The target was the Stress-response A/B barrel domain-containing protein.

Target sequence: MSTQTKEWILHSVIFTLKHEQGSAEEAQFLADGERILTSIPTVTNFQVYKQVSAKNNYRHGFAMEFANQADYDAYNEHPLHVQFVNERWALEVEAFLEIDYAK

Starting nanobody (VHH), numbered sequentially rather than by an antibody scheme: DVQLVESGGGLVQPGGSLRLSCVASGFAFILYIMGWVRQAPGKGLEWVSDIDHNGDADYADSVKGRFAISRDNAKNTLYLQMNRLKPEDTAVYYCARHSTLPREATLSSIDIAGQGTQVTVSS

Computed backbone of the complex, before any changes:
């Protein structure tokens, strides 16, 4: 029998924006992302990070947790997530790498 | 509603070219690996190609060097440029979305496909 933790997902993404570092547009994107994505019911423990390793060129990170696959699917399909991705992410993010974890 | 709408199929002579398009709606297109699969008459589905959000593409050996997959993430559109077409390329071509969970790049990771567009390569 699998434990509940085997279904748990930590969804993380590291990314770089097209906006200049330190710009108002950068700050607004990060704030909008946090506000919109945390409004989605299945999202827990949402975090905004600076990526600080010199070994890659990404500048930012979002991370969030889901109790199981169904909760993750609900997030991915949620109208606010779809709208944010299609109207903001796709236009303002220069590069990203998704790294999802399970235990 | 999630939709994938293919277009661009048709009748072409051997050696000819076609460009397929697939317009996606109702989901966060850039976040998905997208691809093409095909089904020849009386046969099962065959994986053709896929492409990630960065534009990194893989191809079936049977089409490598002749087909080029691409995507326009701002327009939620997937493309397949098919060159030097052969009679064995005759099939219905389906635009496909792959699951976001880690999987082998195979038919089993497809969670949604379109209605398909017919490509016929004949003299």
């Amino acid at each position: 029998m699998s434990t509940q933790t085997k279904e748990w997902i930590l969804h993380s993404v590291i990314f770089t924006l097209k906006h200049e570092q330190g710009s108002a547009e950068e700050a607004q994107f990060l704030a909008d992302g946090e506000r919109i994505l945390t409004s989605i019911p299945t999202v827990t423990n949402f975090q905004v990070y600076k990526q600080v390793s010199a070994k890659n060129n990404y500048r930012h990170g979002f991370a969030m947790e889901f109790a199981n696959q169904a909760d993750y699917d609900a997030y991915n399909e949620h109208p606010l997530h779809v709208q944010f991705v299609n109207e903001r992410w796709a236009l303002e993010v220069e590069a990203f790498l998704e790294i999802d974890y399970a235990k | 509603d999630v939709q994938l709408v293919e277009s661009g199929g048709g009748l072409v002579q051997p050696g000819g070219s076609l460009r397929l398009s697939c317009v996606a709606s109702g989901f966060a297109f850039i976040l998905y690996i997208m691809g093409w699969v095909r089904q020849a008459p009386g046969k099962g589905l065959e994986w053709v190609s896929d492409i990630d959000h960065n534009g990194d593409a893989d191809y079936a050996d049977s089409v490598k060097g002749r087909f080029a997959i691409s995507r326009d993430n701002a327009k939620n559109t997937l493309y397949l440029q098919m060159n030097r077409l052969k009679p064995e390329d005759t099939a219905v071509y389906y635009c496909a979305r792959h699951s976001t969970l880690p999987r082998e790049a195979t038919l089993s990771s497809i969670d949604i496909a379109g209605q398909g567009t017919q490509v016929t390569v004949s003299s």

All structures and binding outcomes were computed, and none came from measurement.

## Mutant 1: T100L

The binder replacement T100L gave a loss of predicted affinity relative to the starting design, which remained the reference. T100 had only grazed target Y72 and N76, yet with leucine the nanobody could not be placed confidently on the target. A larger, purely hydrophobic side chain may have been a poor neighbour for the polar amide of N76.

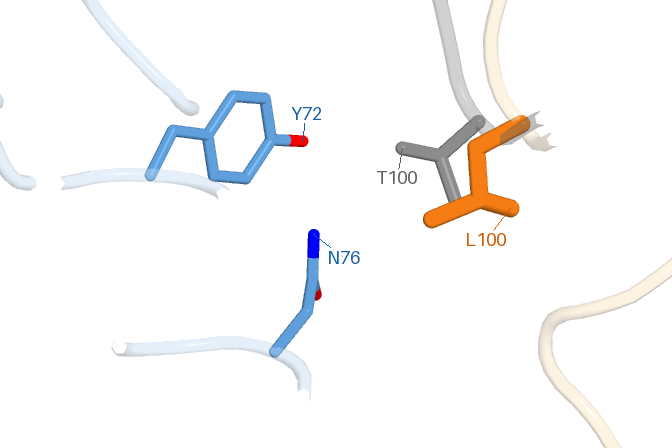
Binder replacement T100L, with the old side chain in gray, the new one in orange, and target Y72 and N76 in blue. Each close-up shows one of several predicted models, with close polar atoms joined by dashes; the discussion ignores those that don't recur across predictions.

## Mutant 2: N54G

Against the reference, the N54G mutant was predicted to bind more weakly and was set aside. Binder N54 had made only marginal contact with target F96, and the mutant had no reliable bound model. So slight a contact hardly explained the result, although glycine may have loosened the loop carrying binder H53, which packed against F96 and hydrogen-bonded to its backbone.

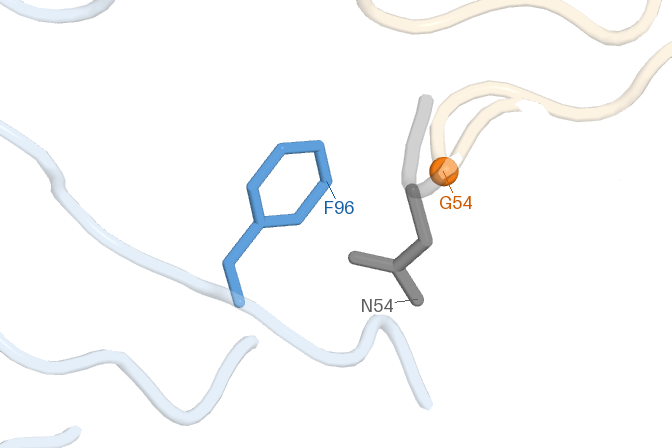
Binder replacement N54G beside target F96.

## Mutant 3: F29M

The prediction indicated that F29M would weaken binding, so the reference was unchanged. Binder F29 had lain just within reach of target N86, and no dependable binding mode emerged with methionine. The rigid ring possibly supported the shape of its own loop better than a flexible side chain could.

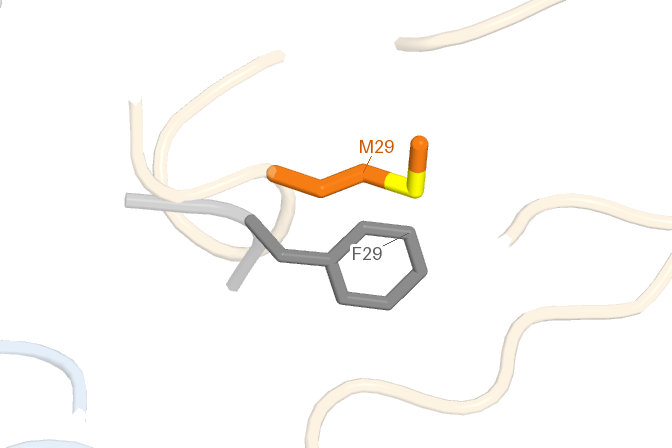
Binder replacement F29M, with no target residue near enough to be drawn.

## Mutant 4: L101Y

L101Y gave a gain in predicted affinity, and this mutant became the reference. Binder L101 had brushed target Q69 and Y72, whereas the tyrosine lightly touched only Q69, so the contacts did not account for the gain. A ring tipped with a hydroxyl may have suited this partly polar helical surface better than an aliphatic side chain.

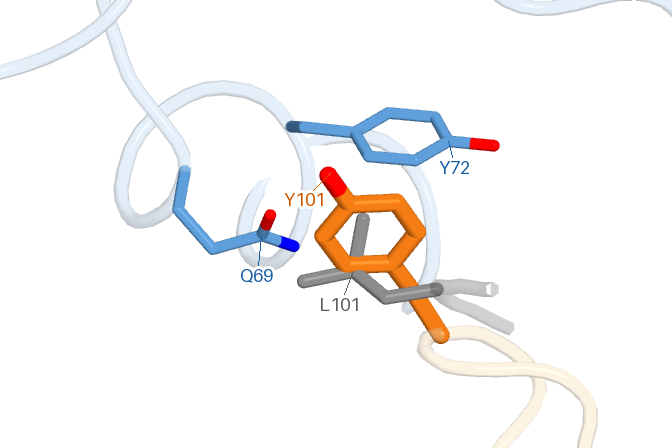
Binder replacement L101Y with target Q69 and Y72.

## Mutant 5: P102A

Compared with the reference, the P102A mutant was predicted to bind far more tightly, and the replacement was carried forward with L101Y. Neither proline nor alanine contacted the target consistently, but the adjacent binder residue, Y101, gained a hydrogen bond to target D73. Proline restricts backbone geometry, and its removal plausibly let the loop bring the tyrosine into position against the aspartate.

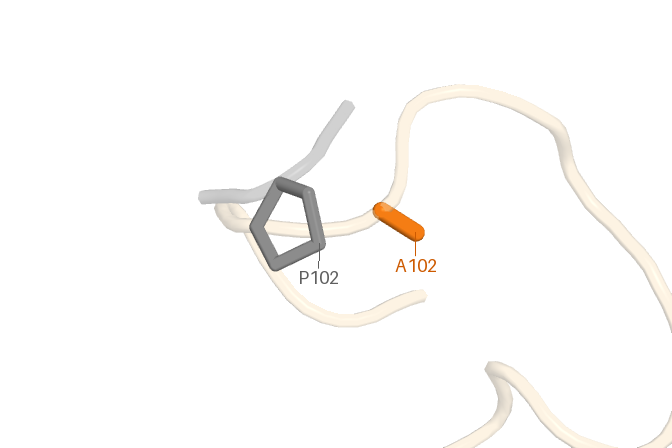
Binder replacement P102A, with no target residue within drawing range.

## Mutant 6: A105P

As modelled, A105P made essentially no difference to binding, and alanine was retained. Binder position 105 had no persistent contact with the target before or after the change. This part of the loop apparently tolerated proline, which suggested that the penalty at position 102 was a local one.

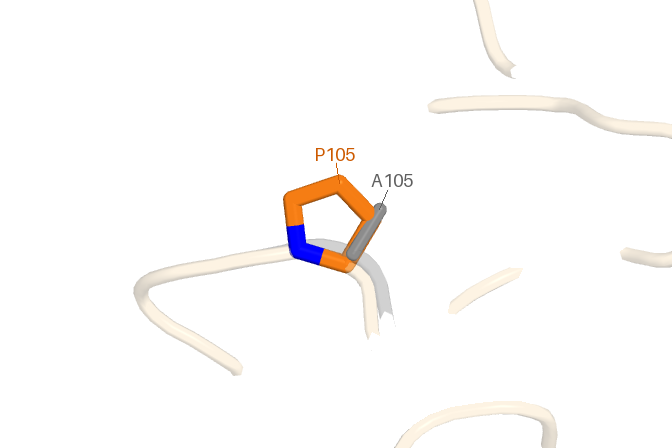
Binder replacement A105P, with no target residue close enough to appear.

## Mutant 7: F27Q

F27Q caused a large loss of predicted affinity and was not kept. The hydrogen bond from the binder backbone at position 27 to target N86 survived. Elsewhere, target N76 lost its hydrogen bond to binder Y32 and gained one to binder Y101. The phenylalanine may therefore have served as a hydrophobic support for its loop, with polar glutamine allowing the interface to shift.

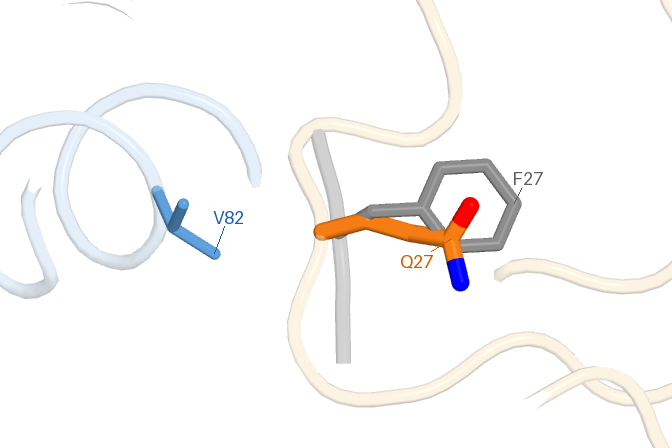
Binder replacement F27Q near target V82.

## Mutant 8: Y101L

Set against the reference, the Y101L reversion was computed to bind more weakly, so tyrosine stayed. Binder Y101 had packed against target Q69 and D73 and hydrogen-bonded to D73, whereas leucine held no lasting contact. Tyrosine was thus preferred with either proline or alanine at position 102, probably for its reach and its hydroxyl.

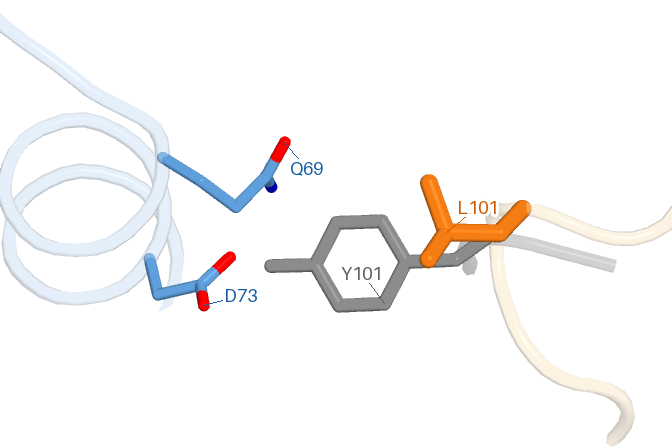
Binder replacement Y101L with target Q69 and D73.

## Mutant 9: L107I

According to the prediction, L107I left binding about the same, and the reference kept leucine. Neither isomer engaged the target steadily from binder position 107. The result was consistent with a conservative exchange that altered branching while preserving size and hydrophobicity.

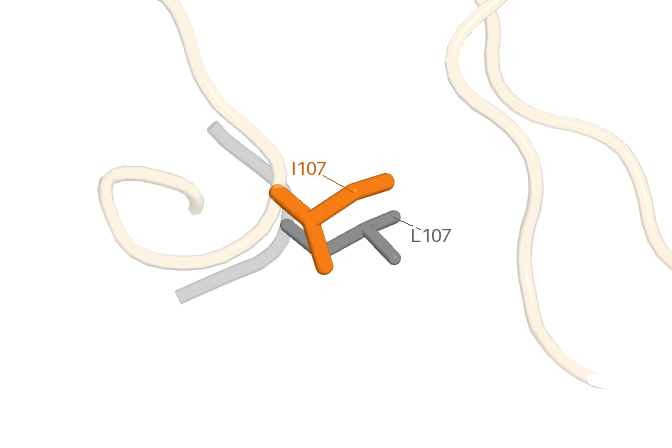
Binder replacement L107I, with no target residue near enough to be shown.

## Mutant 10: L31Y

The L31Y mutant showed a large drop in predicted affinity and was discarded. Binder L31 had rested against target V85 and F96, bridging hydrophobic residues from a helix and a strand. With tyrosine, the complex could not be modelled with confidence. The site probably lacked room for the longer ring or a partner for its hydroxyl.

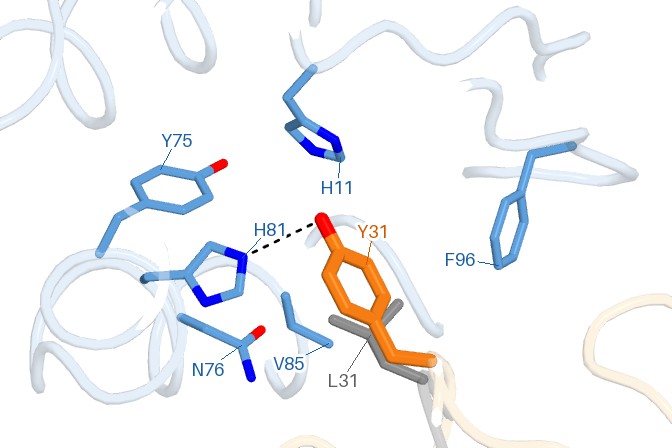
Binder replacement L31Y among target H11, Y75, N76, H81, V85 and F96.

## Mutant 11: Y32A

Relative to the reference, the Y32A mutant was expected to bind far more weakly and was not pursued. Binder Y32 had hydrogen-bonded to target N76, and truncation left the nanobody without a credible bound orientation. Alanine removed the hydroxyl and the ring together, so the value of the hydrogen bond could not be separated from that of the aromatic bulk.

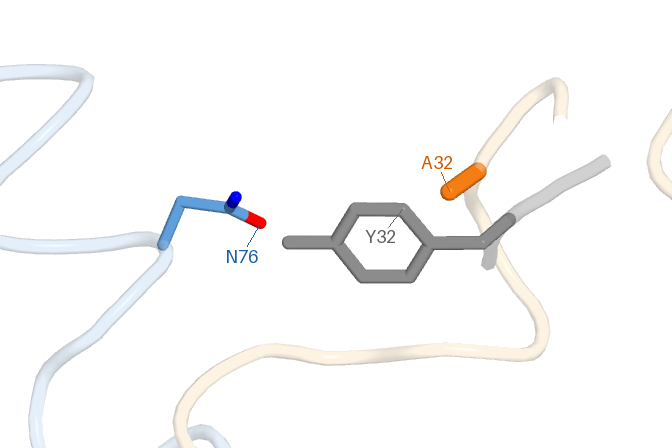
Binder replacement Y32A beside target N76.

## Mutant 12: F29G

The calculation indicated that F29G would weaken binding greatly, and phenylalanine was kept. In the reference, the backbone of binder F29 hydrogen-bonded to target N86, whereas placement of the glycine mutant was uncertain. Glycine could in principle have made the same bond, so the loss suggested, as with methionine, that the ring helped hold the backbone in place.

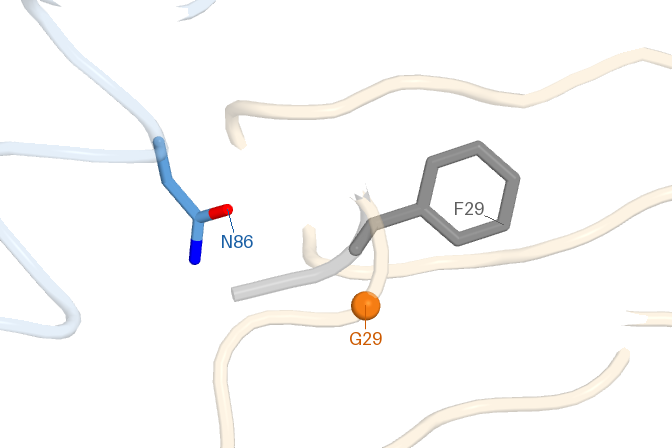
Binder replacement F29G beside target N86.

## Mutant 13: H53Y

H53Y produced a large loss of predicted affinity, leaving the reference unchanged. Binder H53 had both packed against target F96 and hydrogen-bonded to its backbone, and tyrosine preserved only the packing. Binder I30 also exchanged its contact with F96 for one with target W89. The longer side chain presumably could not put a polar atom where the imidazole had held one.

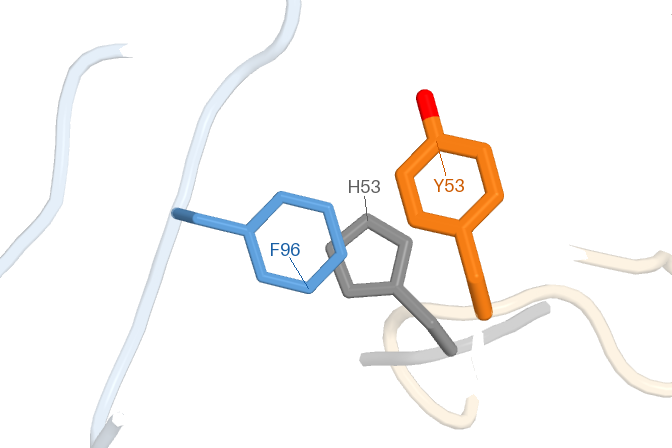
Binder replacement H53Y against target F96.

## Mutant 14: H53I

Versus the reference, the H53I mutant was predicted to bind much more weakly and was dropped. Isoleucine still lay against target F96, but its side chain could not form the hydrogen bond. Binder I30 moved from F96 to target V85, and binder F29 lost its backbone bond to target N86. Together, the two replacements of H53 implied that packing alone was insufficient and that the histidine bond helped align the surrounding interface.

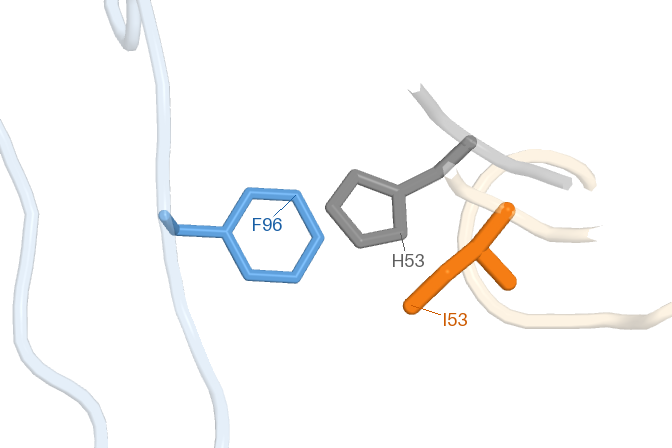
Binder replacement H53I against target F96.

## Mutant 15: F29W

In the prediction, F29W made binding weaker, and it was not carried forward. The binder backbone kept its hydrogen bond to target N86, so the contacts offered no explanation. Alongside the methionine and glycine results, this suggested that position 29 favored the particular size and shape of phenylalanine, which a larger aromatic ring did not reproduce.

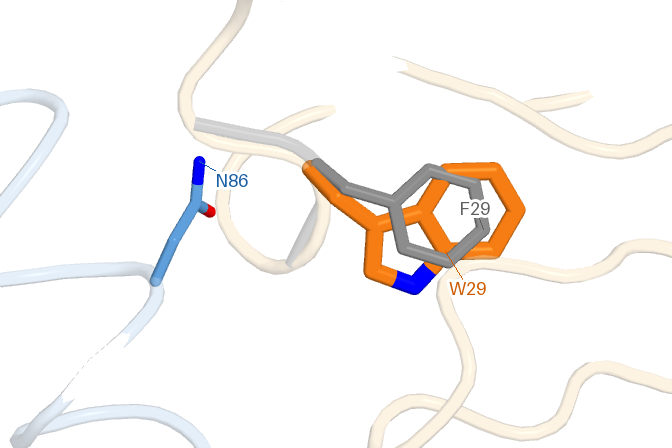
Binder replacement F29W near target N86.

## Mutant 16: T100R

T100R brought a gain in predicted affinity, and the mutant became the reference. Binder T100 had only skimmed target N76, whereas arginine packed against it, hydrogen-bonded to it and formed a salt bridge with target E98. The long, positively charged side chain thus linked a helix amide to a strand carboxylate. Given the earlier loss with leucine, the benefit probably came from reach and polar pairing rather than added bulk alone.

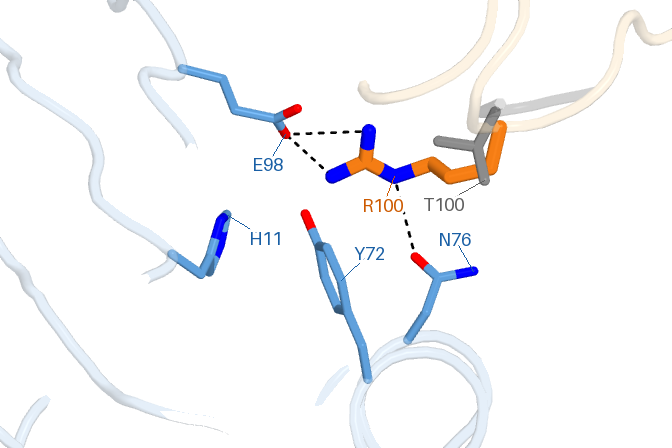
Binder replacement T100R with target H11, Y72, N76 and E98.

## Final design and target preferences

The best design combined T100R, Y101 from the L101Y replacement, and P102A, and it was predicted to bind far more tightly than the starting nanobody. Its interface was modelled with confidence.

Final sequence: DVQLVESGGGLVQPGGSLRLSCVASGFAFILYIMGWVRQAPGKGLEWVSDIDHNGDADYADSVKGRFAISRDNAKNTLYLQMNRLKPEDTAVYYCARHSRYAREATLSSIDIAGQGTQVTVSS

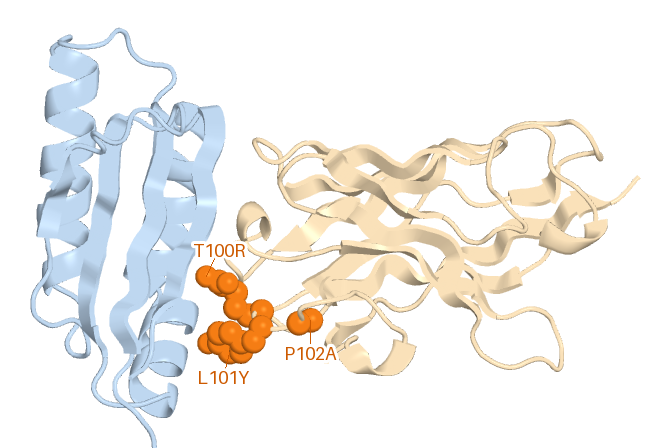
The whole final complex, with the target in pale blue, the binder in pale orange and the side chains that differ from the start as orange spheres.

The predictions favored a binder that covered the target's hydrophobic patch with compact nonpolar side chains: binder A28 on target V85, I30 on A90 and F96, and L31 on V85 and F96. Of these, only L31 was varied, and tyrosine was strongly disfavored there. Histidine was preferred at binder position 53, where it combined packing on target F96 with a hydrogen bond to its backbone. Phenylalanine was preferred at binder positions 27 and 29, probably to support the backbone that bonded to target N86.

On the polar part of the site, the predictions favored long side chains able to form hydrogen bonds: binder Y32 for target N76, R100 for N76 and E98, and Y101 for D73, with Y101 also resting on target Y72. Alanine was much preferred to proline at binder position 102, while the replacements tried at 105 and 107 were neutral. The predictions argued against leucine at binder positions 100 and 101, glycine at 54, removal of the rings at 27, 29 or 32, enlargement of the ring at 29, and side chains at 53 that kept the packing but gave up the hydrogen bond.